A nanobody against a cyanovirin-N domain, mutation by mutation

The target was a cyanovirin-N domain-containing protein from Collybiopsis luxurians FD-317 M1.

Target sequence: MPFDRTYQNPHLVNSYLTIKYANKNLVLDLDTCLSIANGRLVWGGRGGISALRNQSLSGSDLSGEVEYRGKWVPVQLDLSTNIQVKNNRLQYIATPTRASTPVNRPSPAAPAPAPAPV

Starting nanobody, numbered sequentially: QVQLQESGGGLVQAGESLRLSCAASGGTSSLYAMGWFRQAPGKEREFVASITWSSGISYAMDFVKGRFTISRDNSKNTLYLQMNSLKPEDTAVYYCAATTRRSTTVLPEDFDYWGQGTQVTVSS

Computed backbone of the complex, before any changes:
């Protein structure tokens, strides 16, 4: 189920995500499933929301600032990738290990100069 | 693949304004966020501002807050940076960047697509 079509009134109070679903308020403590790593808000671990300031939620887009190298810097994360309602509970779903599709990251090799025609 | 083309750079006097543009093409329906970075000679590339593509949530670093405004025009797939009250320390190459990943931060490695850069030079 898409987060933004089914879940009404998503909001965050401290670390607690609340949505309305089927006329019930469902709550998940995001500090149990988010953390900070290298200036990033990442799935898994703990304390990610408690490390934010100026956090806000727009639909499924969580945003805020984290301290990184002595400065407060912005972070953003789409909650819909790993948050769903299952069995009438708002749950974190870890990304499953899949049969891998090879990911070739192109190295930015400097292109050889094309020979100029004469 | 997403392709980005910057324009709008140039030479201006301190206190003047410039507007940078970045046109996005190819695969733009999957964009999550776009942003601006800058790099002065001999310095690391640094984050300037970003905007979430669908929701329009934007951030700018404190060193440009109140002077620079990031915006977008989804009908033209174009990102903008309005730069006001320019200072000589704003002199840099400005890069447009984009990501289809569903999270972002201020690190260049979180952005998979980059423009070629546009030079902004602010004389005193």
């Amino acid at each position: 189920m898409p987060f933004d079509r089914t879940y009404q009134n998503p909001h965050l109070v401290n670390s607690y995500l609340t949505i309305k679903y089927a006329n019930k308020n469902l709550v998940l403590d995001l500090d149990t499933c988010l953390s900070i790593a290298n200036g990033r808000l990442v799935w898994g671990g703990r304390g990610g929301i408690s490390a934010l300031r100026n956090q806000s939620l727009s639909g499924s887009d969580l945003s805020g600032e984290v301290e990184y190298r002595g400065k407060w810097v912005p972070v953003q994360l789409d909650l819909s990738t790993n948050i769903q309602v299952k069995n009438n509970r708002l749950q974190y779903i870890a990304t499953p290990t899949r049969a891998s599709t090879p990911v070739n990251r192109p190295s930015p090799a400097a292109p050889a100069p094309a020979p100029a025609p004469v | 693949q997403v392709q980005l083309q910057e324009s709008g750079g140039g030479l201006v006097q301190a206190g003047e304004s410039l507007r940078l543009s970045c046109a996005a093409s190819g695969g733009t329906s999957s964009l999550y966020a776009m942003g601006w970075f800058r790099q002065a000679p001999g310095k690391e590339r640094e984050f300037v501002a970003s905007i979430t593509w669908s929701s329009g949530i934007s951030y700018a670093m404190d060193f440009v807050k109140g002077r620079f405004t990031i915006s977008r025009d989804n009908s033209k797939n174009t990102l903008y940076l309005q730069m006001n009250s320019l200072k000589p320390e704003d002199t840099a190459v400005y890069y447009c960047a984009a990501t289809t990943r569903r999270s972002t931060t201020v690190l260049p490695e979180d952005f998979d697509y980059w423009g070629q850069g546009t030079q902004v030079t602010v004389s005193s």

None of these binders was made or tested, so all structures and binding effects are predictions.

The first candidate put S103D on the binder, and predicted binding went down against the starting design. Ser103, in the binder's CDR3 loop, had rested against the target's Leu77. The candidate could not be placed on the target with confidence, so its contacts were unknown, but a charge would plausibly be costly beside a hydrophobic leucine.

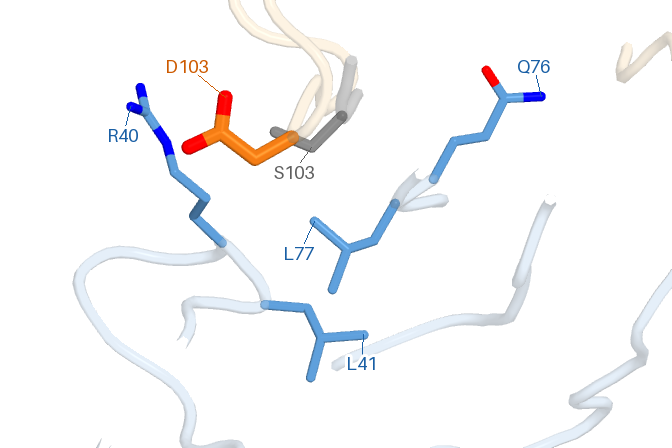
S103D near the target's Gln76 and Leu77, with the old side chain gray, the new one orange and target residues blue. In every panel, a dashed line is a polar contact in that particular model; the text counts only contacts that most of the models share.

What Y32I+R102M produced was weaker predicted binding, with no reliable pose. Tyr32 in CDR1 had hydrogen-bonded to the target's Asp61 and the backbone of Asp78. Arg102 in CDR3 had made a salt bridge and a backbone hydrogen bond with Asp78, and touched Thr81. Two nonpolar side chains probably suited this acidic patch poorly, though neither could be blamed individually.

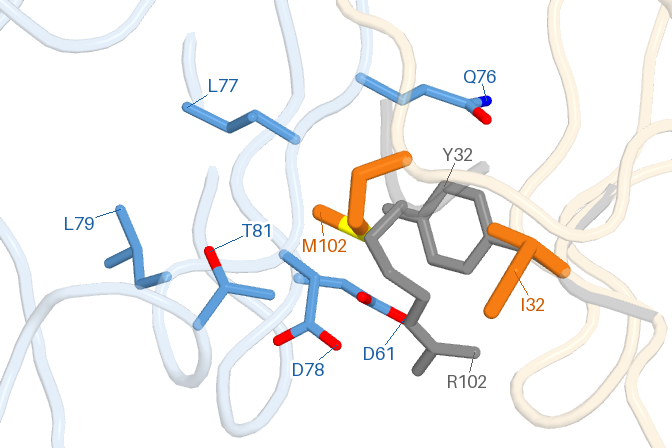
Y32I+R102M laid onto the earlier pose, near the target's Asp61, Asp78 and Thr81.

When T104N was compared with the working design, still the starting sequence, the predicted advantage went to the working design. The binder's Thr104 had hydrogen-bonded to the target's Gln76 through both backbone and side chain. Asparagine is also polar, but it reaches farther and lacks threonine's branch near the backbone. The pose became uncertain, perhaps because shape mattered as well as polarity.

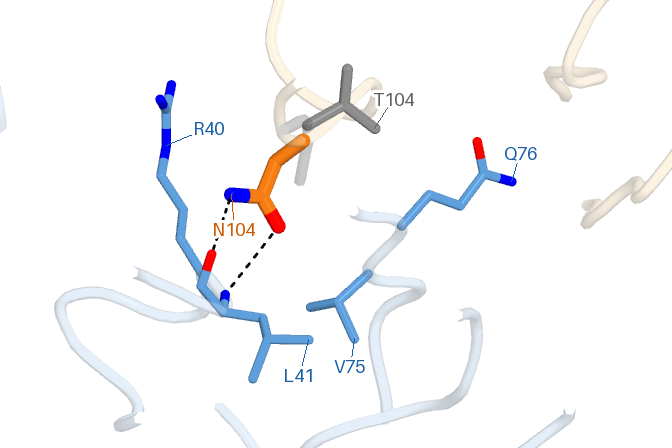
T104N beside the target's Val75 and Gln76.

With S103I, the binder's modelled hold on the target loosened. Isoleucine might seem a natural partner for the target's Leu77, yet like aspartate it gave no dependable pose. Since a charged and a hydrophobic replacement both fared worse, the simplest inference was that this position needed something as small as serine.

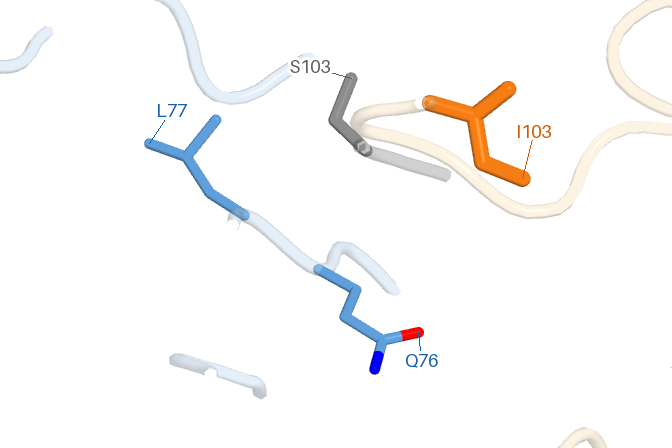
S103I beside the target's Gln76 and Leu77.

The next change was A33E+R102H, and the predicted hold was looser, with the binder's placement again in doubt. Ala33 in CDR1 had made no steady target contact. Histidine is shorter than arginine and mostly neutral, so it was unlikely to preserve the salt bridge to the target's Asp78. Glutamate also added negative charge near an acidic surface, and either mutation could have been responsible.

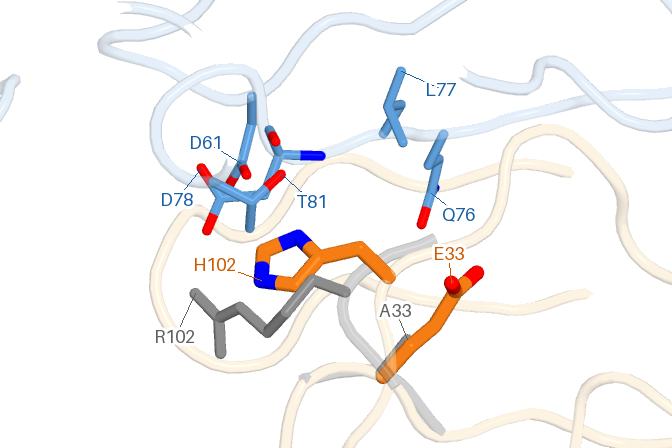
A33E+R102H laid onto the earlier pose, near the target's Asp61 and Asp78.

T104S+L107P on the binder lowered predicted binding and left no trustworthy pose. Serine kept the hydroxyl with which Thr104 had bonded to the target's Gln76, but dropped the branching methyl. Proline replaced a CDR3 leucine that had leaned on the target's Tyr68, and it restricts the backbone. Either could have disturbed the loop.

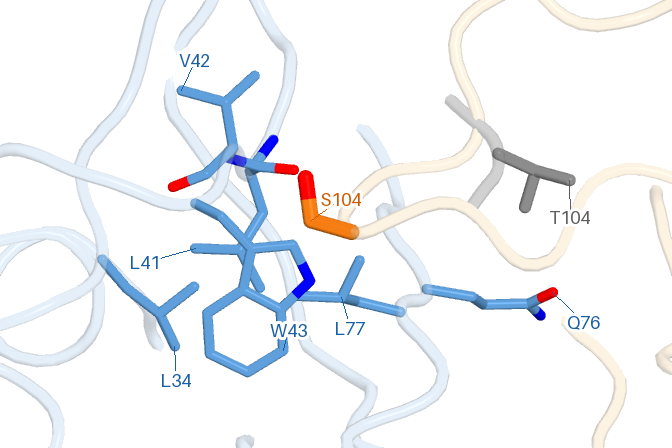
T104S laid onto the earlier pose, near the target's Gln76 and Leu77.

Y32Q produced weaker computed binding. This time the binder's Tyr32 was changed alone, and that was enough to make the pose unreliable. Glutamine can form hydrogen bonds, but the tyrosine had both bonded to and lain against the target's Asp61 and Asp78. A rigid ring carrying a hydroxyl probably did this double job better than a flexible amide.

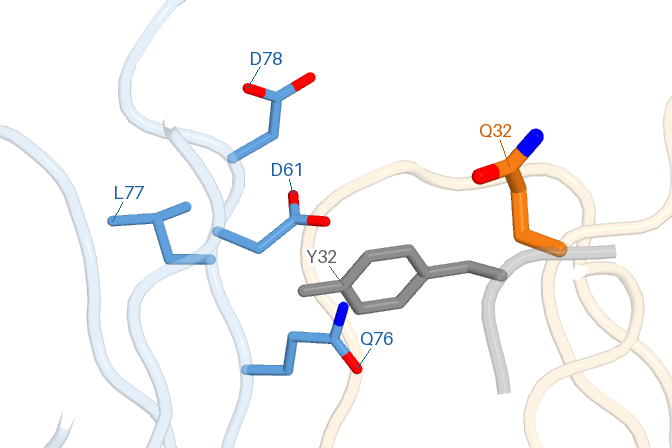
Y32Q near the target's Asp61 and Asp78.

Between R101D and the working design, the prediction favored the working design. Arg101 in the binder's CDR3 had sat close to the target's Arg105, so reversing its charge might have turned repulsion into attraction. Instead, no convincing pose emerged. The known contacts did not explain this result.

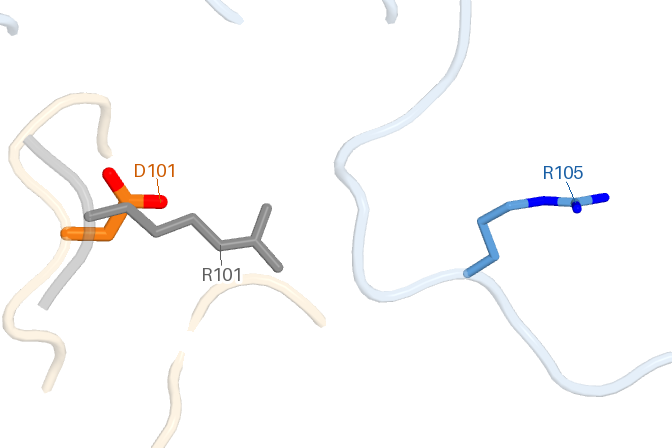
R101D with the target's Arg105.

With V106L, the binder's grip was predicted to loosen. Val106 in CDR3 had nestled against the target's Val73 and Pro74. Leucine is just as suitable for a hydrophobic surface, but it is longer and branches farther out. The binder could no longer be placed with confidence, which suggested a close fit around the valine.

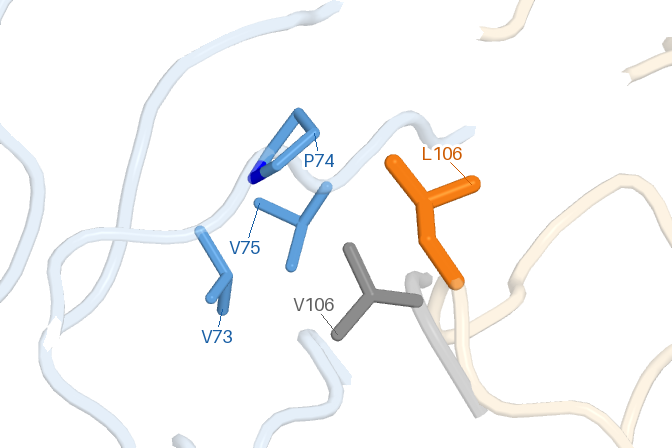
V106L laid onto the earlier pose, beside the target's Val73 and Pro74.

The change T52N+S55T, both in CDR2, made the predicted hold tighter. The binder's Thr52 had hydrogen-bonded to the target's Gln76, and Ser55 to Asp61. In a shifted pose, Asn52 bonded to both, while Thr55 only grazed the target's Ser58 and the binder's Ile57 lost contact with that serine. An amide that can both donate and accept hydrogen bonds may have suited this polar site, but the credit belonged to the pair. This candidate became the working design.

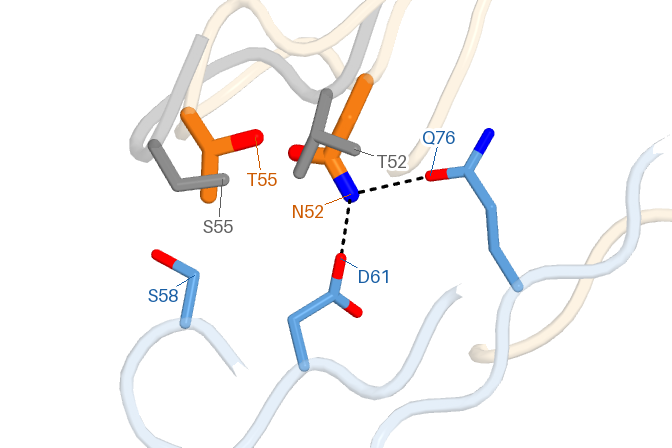
T52N+S55T with the target's Ser58, Asp61 and Gln76.

L107F on the binder sent predicted binding far above that of the working design. Leu107 had by then been touching the target's Arg40 and Tyr68, and phenylalanine kept both while adding Gly39. A broad, flat ring can lie against arginine and tyrosine side chains, which probably explained the gain. The pose shifted, costing the side-chain hydrogen bond from the binder's Thr104 to Gln76 and the packing of its Asp110 against Arg40. Phe107 was carried forward.

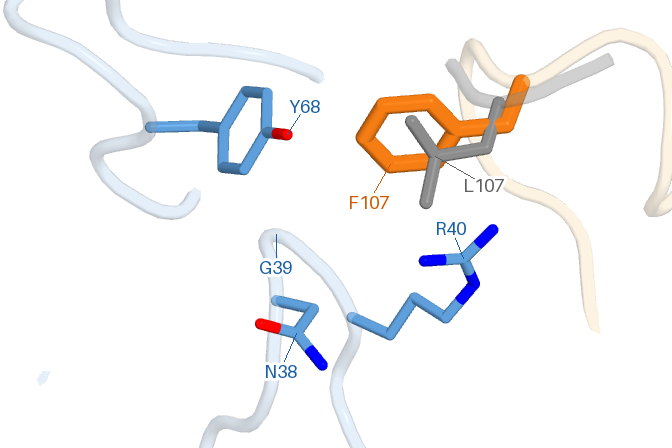
L107F among the target's Asn38, Gly39, Arg40 and Tyr68.

What E109W+D110Q produced was far weaker predicted binding. Both acidic residues, in the binder's CDR3, had formed salt bridges with the target's Arg40. After a shift in pose, Trp109 lay against that arginine and Gln110 made no steady contact. Packing apparently could not replace the charge pairing, although the share of each acid remained unknown.

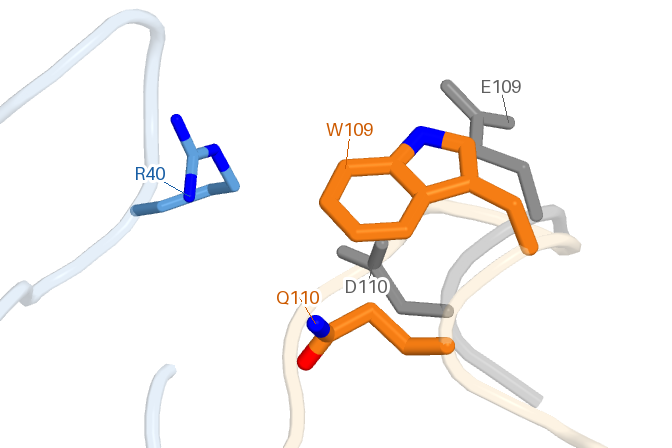
E109W+D110Q with the target's Arg40.

When F111W was set against the working design, the predicted advantage went to the candidate. Neither phenylalanine nor tryptophan at this CDR3 position touched the target steadily, so the contacts offered no explanation. The larger ring may have supported the loop from within the binder, but that was conjecture. Trp111 joined the working design.

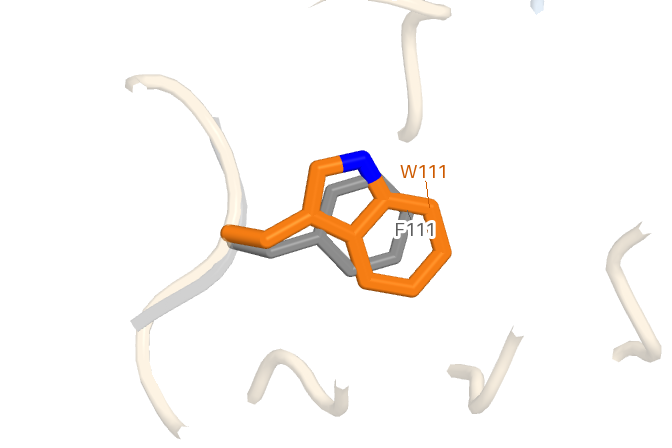
F111W with the old binder laid onto the new pose and no target residue close enough to be drawn.

With Y32W+Y59F, the modelled hold loosened. The binder's Trp32 still lay against the target's Gln76 and Asp78, but lost tyrosine's hydrogen bonds to Asp61 and the Asp78 backbone. Phe59 in CDR2 kept the contact with the target's Pro74 and added Glu65. The pose moved, and the binder's Asn52 lost its bond to Gln76. The missing hydrogen bonds were a likely cause, consistent with the other Tyr32 replacements, though the two mutations were not separated.

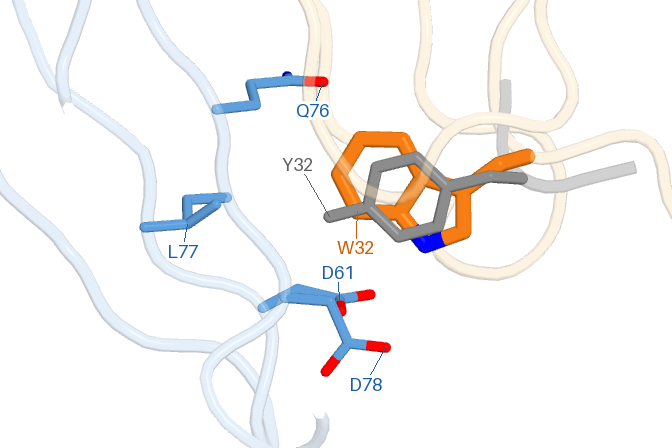
Y32W near the target's Asp61, Gln76 and Asp78.

The change Y59S left the predicted hold about the same. Serine still touched the target's Pro74, as tyrosine had, and the binder's Met61 gained a contact with the target's Val73. The aromatic ring thus seemed dispensable here, but with no clear gain the working design kept Tyr59.

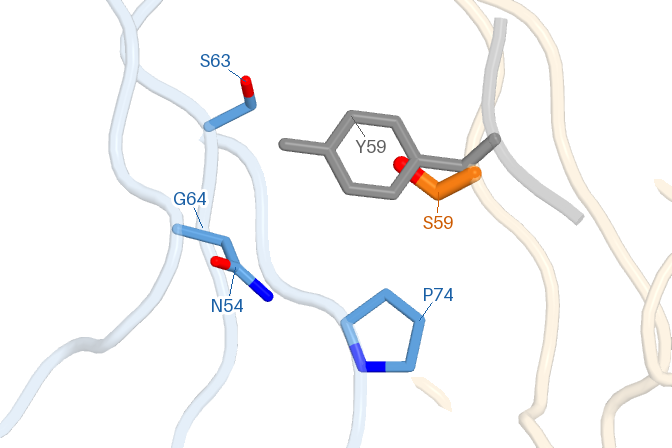
Y59S near the target's Gly64 and Pro74.

R102N+F107Q on the binder brought predicted binding down. Asn102 kept the backbone hydrogen bond to the target's Asp78 and the contact with Thr81, but lost the salt bridge. Phe107 had covered the target's Asn38, Gly39, Arg40 and Tyr68. Gln107 packed only against Tyr68, while hydrogen-bonding to it, to Arg40 and to the Asn38 backbone. In the shifted pose, the binder's Glu44 paired with the target's Arg69, and its Asp110 packed against Arg40 again. These additions evidently did not offset losing the charge and the ring together.

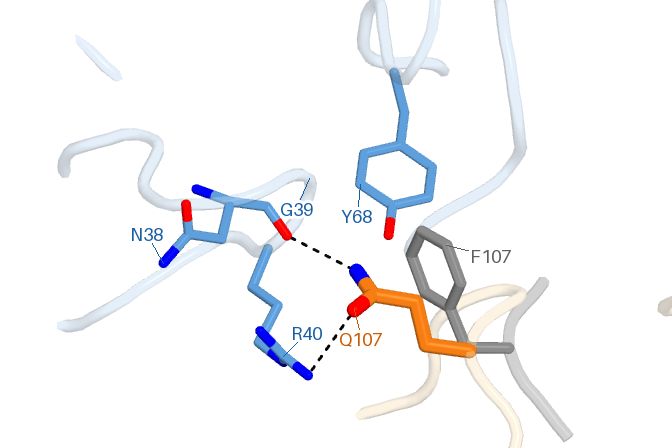
F107Q among the target's Asn38, Gly39, Arg40 and Tyr68.

The best design overall carried T52N+S55T+L107F+F111W. It was predicted to bind far better than the starting nanobody, and its interface was modelled with confidence.

Final sequence: QVQLQESGGGLVQAGESLRLSCAASGGTSSLYAMGWFRQAPGKEREFVASINWSTGISYAMDFVKGRFTISRDNSKNTLYLQMNSLKPEDTAVYYCAATTRRSTTVFPEDWDYWGQGTQVTVSS

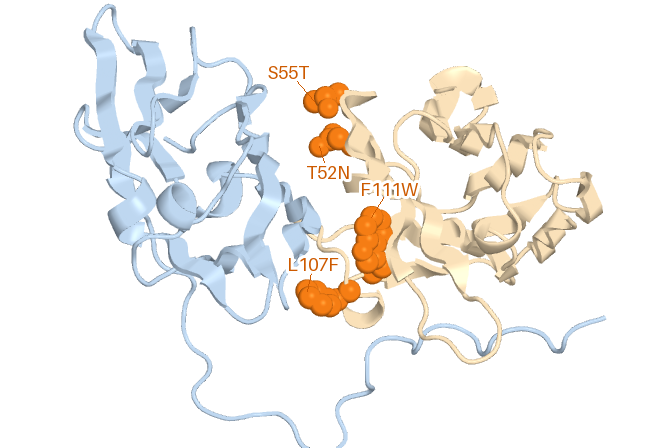
The final complex, with the target pale blue, the binder pale orange and the side chains that differ from the start as orange spheres.

Taken together, the predictions favored a binder whose CDR3 ran along the target's strand from Val73 to Asp78, with backbone hydrogen bonds from binder positions 102 and 104. Along that stretch they preferred a small serine at 103 against Leu77, threonine at 104 against Gln76, and a compact valine at 106 against Val73 and Pro74. The target's acidic Asp61 and Asp78 were best met by the binder's Tyr32 and a positive Arg102, although that arginine was only ever changed alongside another residue. Around the target's Arg40, the predictions favored an aromatic ring at binder position 107, which also reached Tyr68, and negative charge from Glu109 and Asp110.

They also favored the binder's Asn52, bonded to Gln76 and introduced together with Thr55, and, for reasons the contacts left open, Trp111 and Arg101. Position 59 tolerated a much smaller residue. The predictions argued against enlarging binder positions 103, 104 or 106, replacing Tyr32, or giving up the salt bridges to the target's Arg40 and Asp78.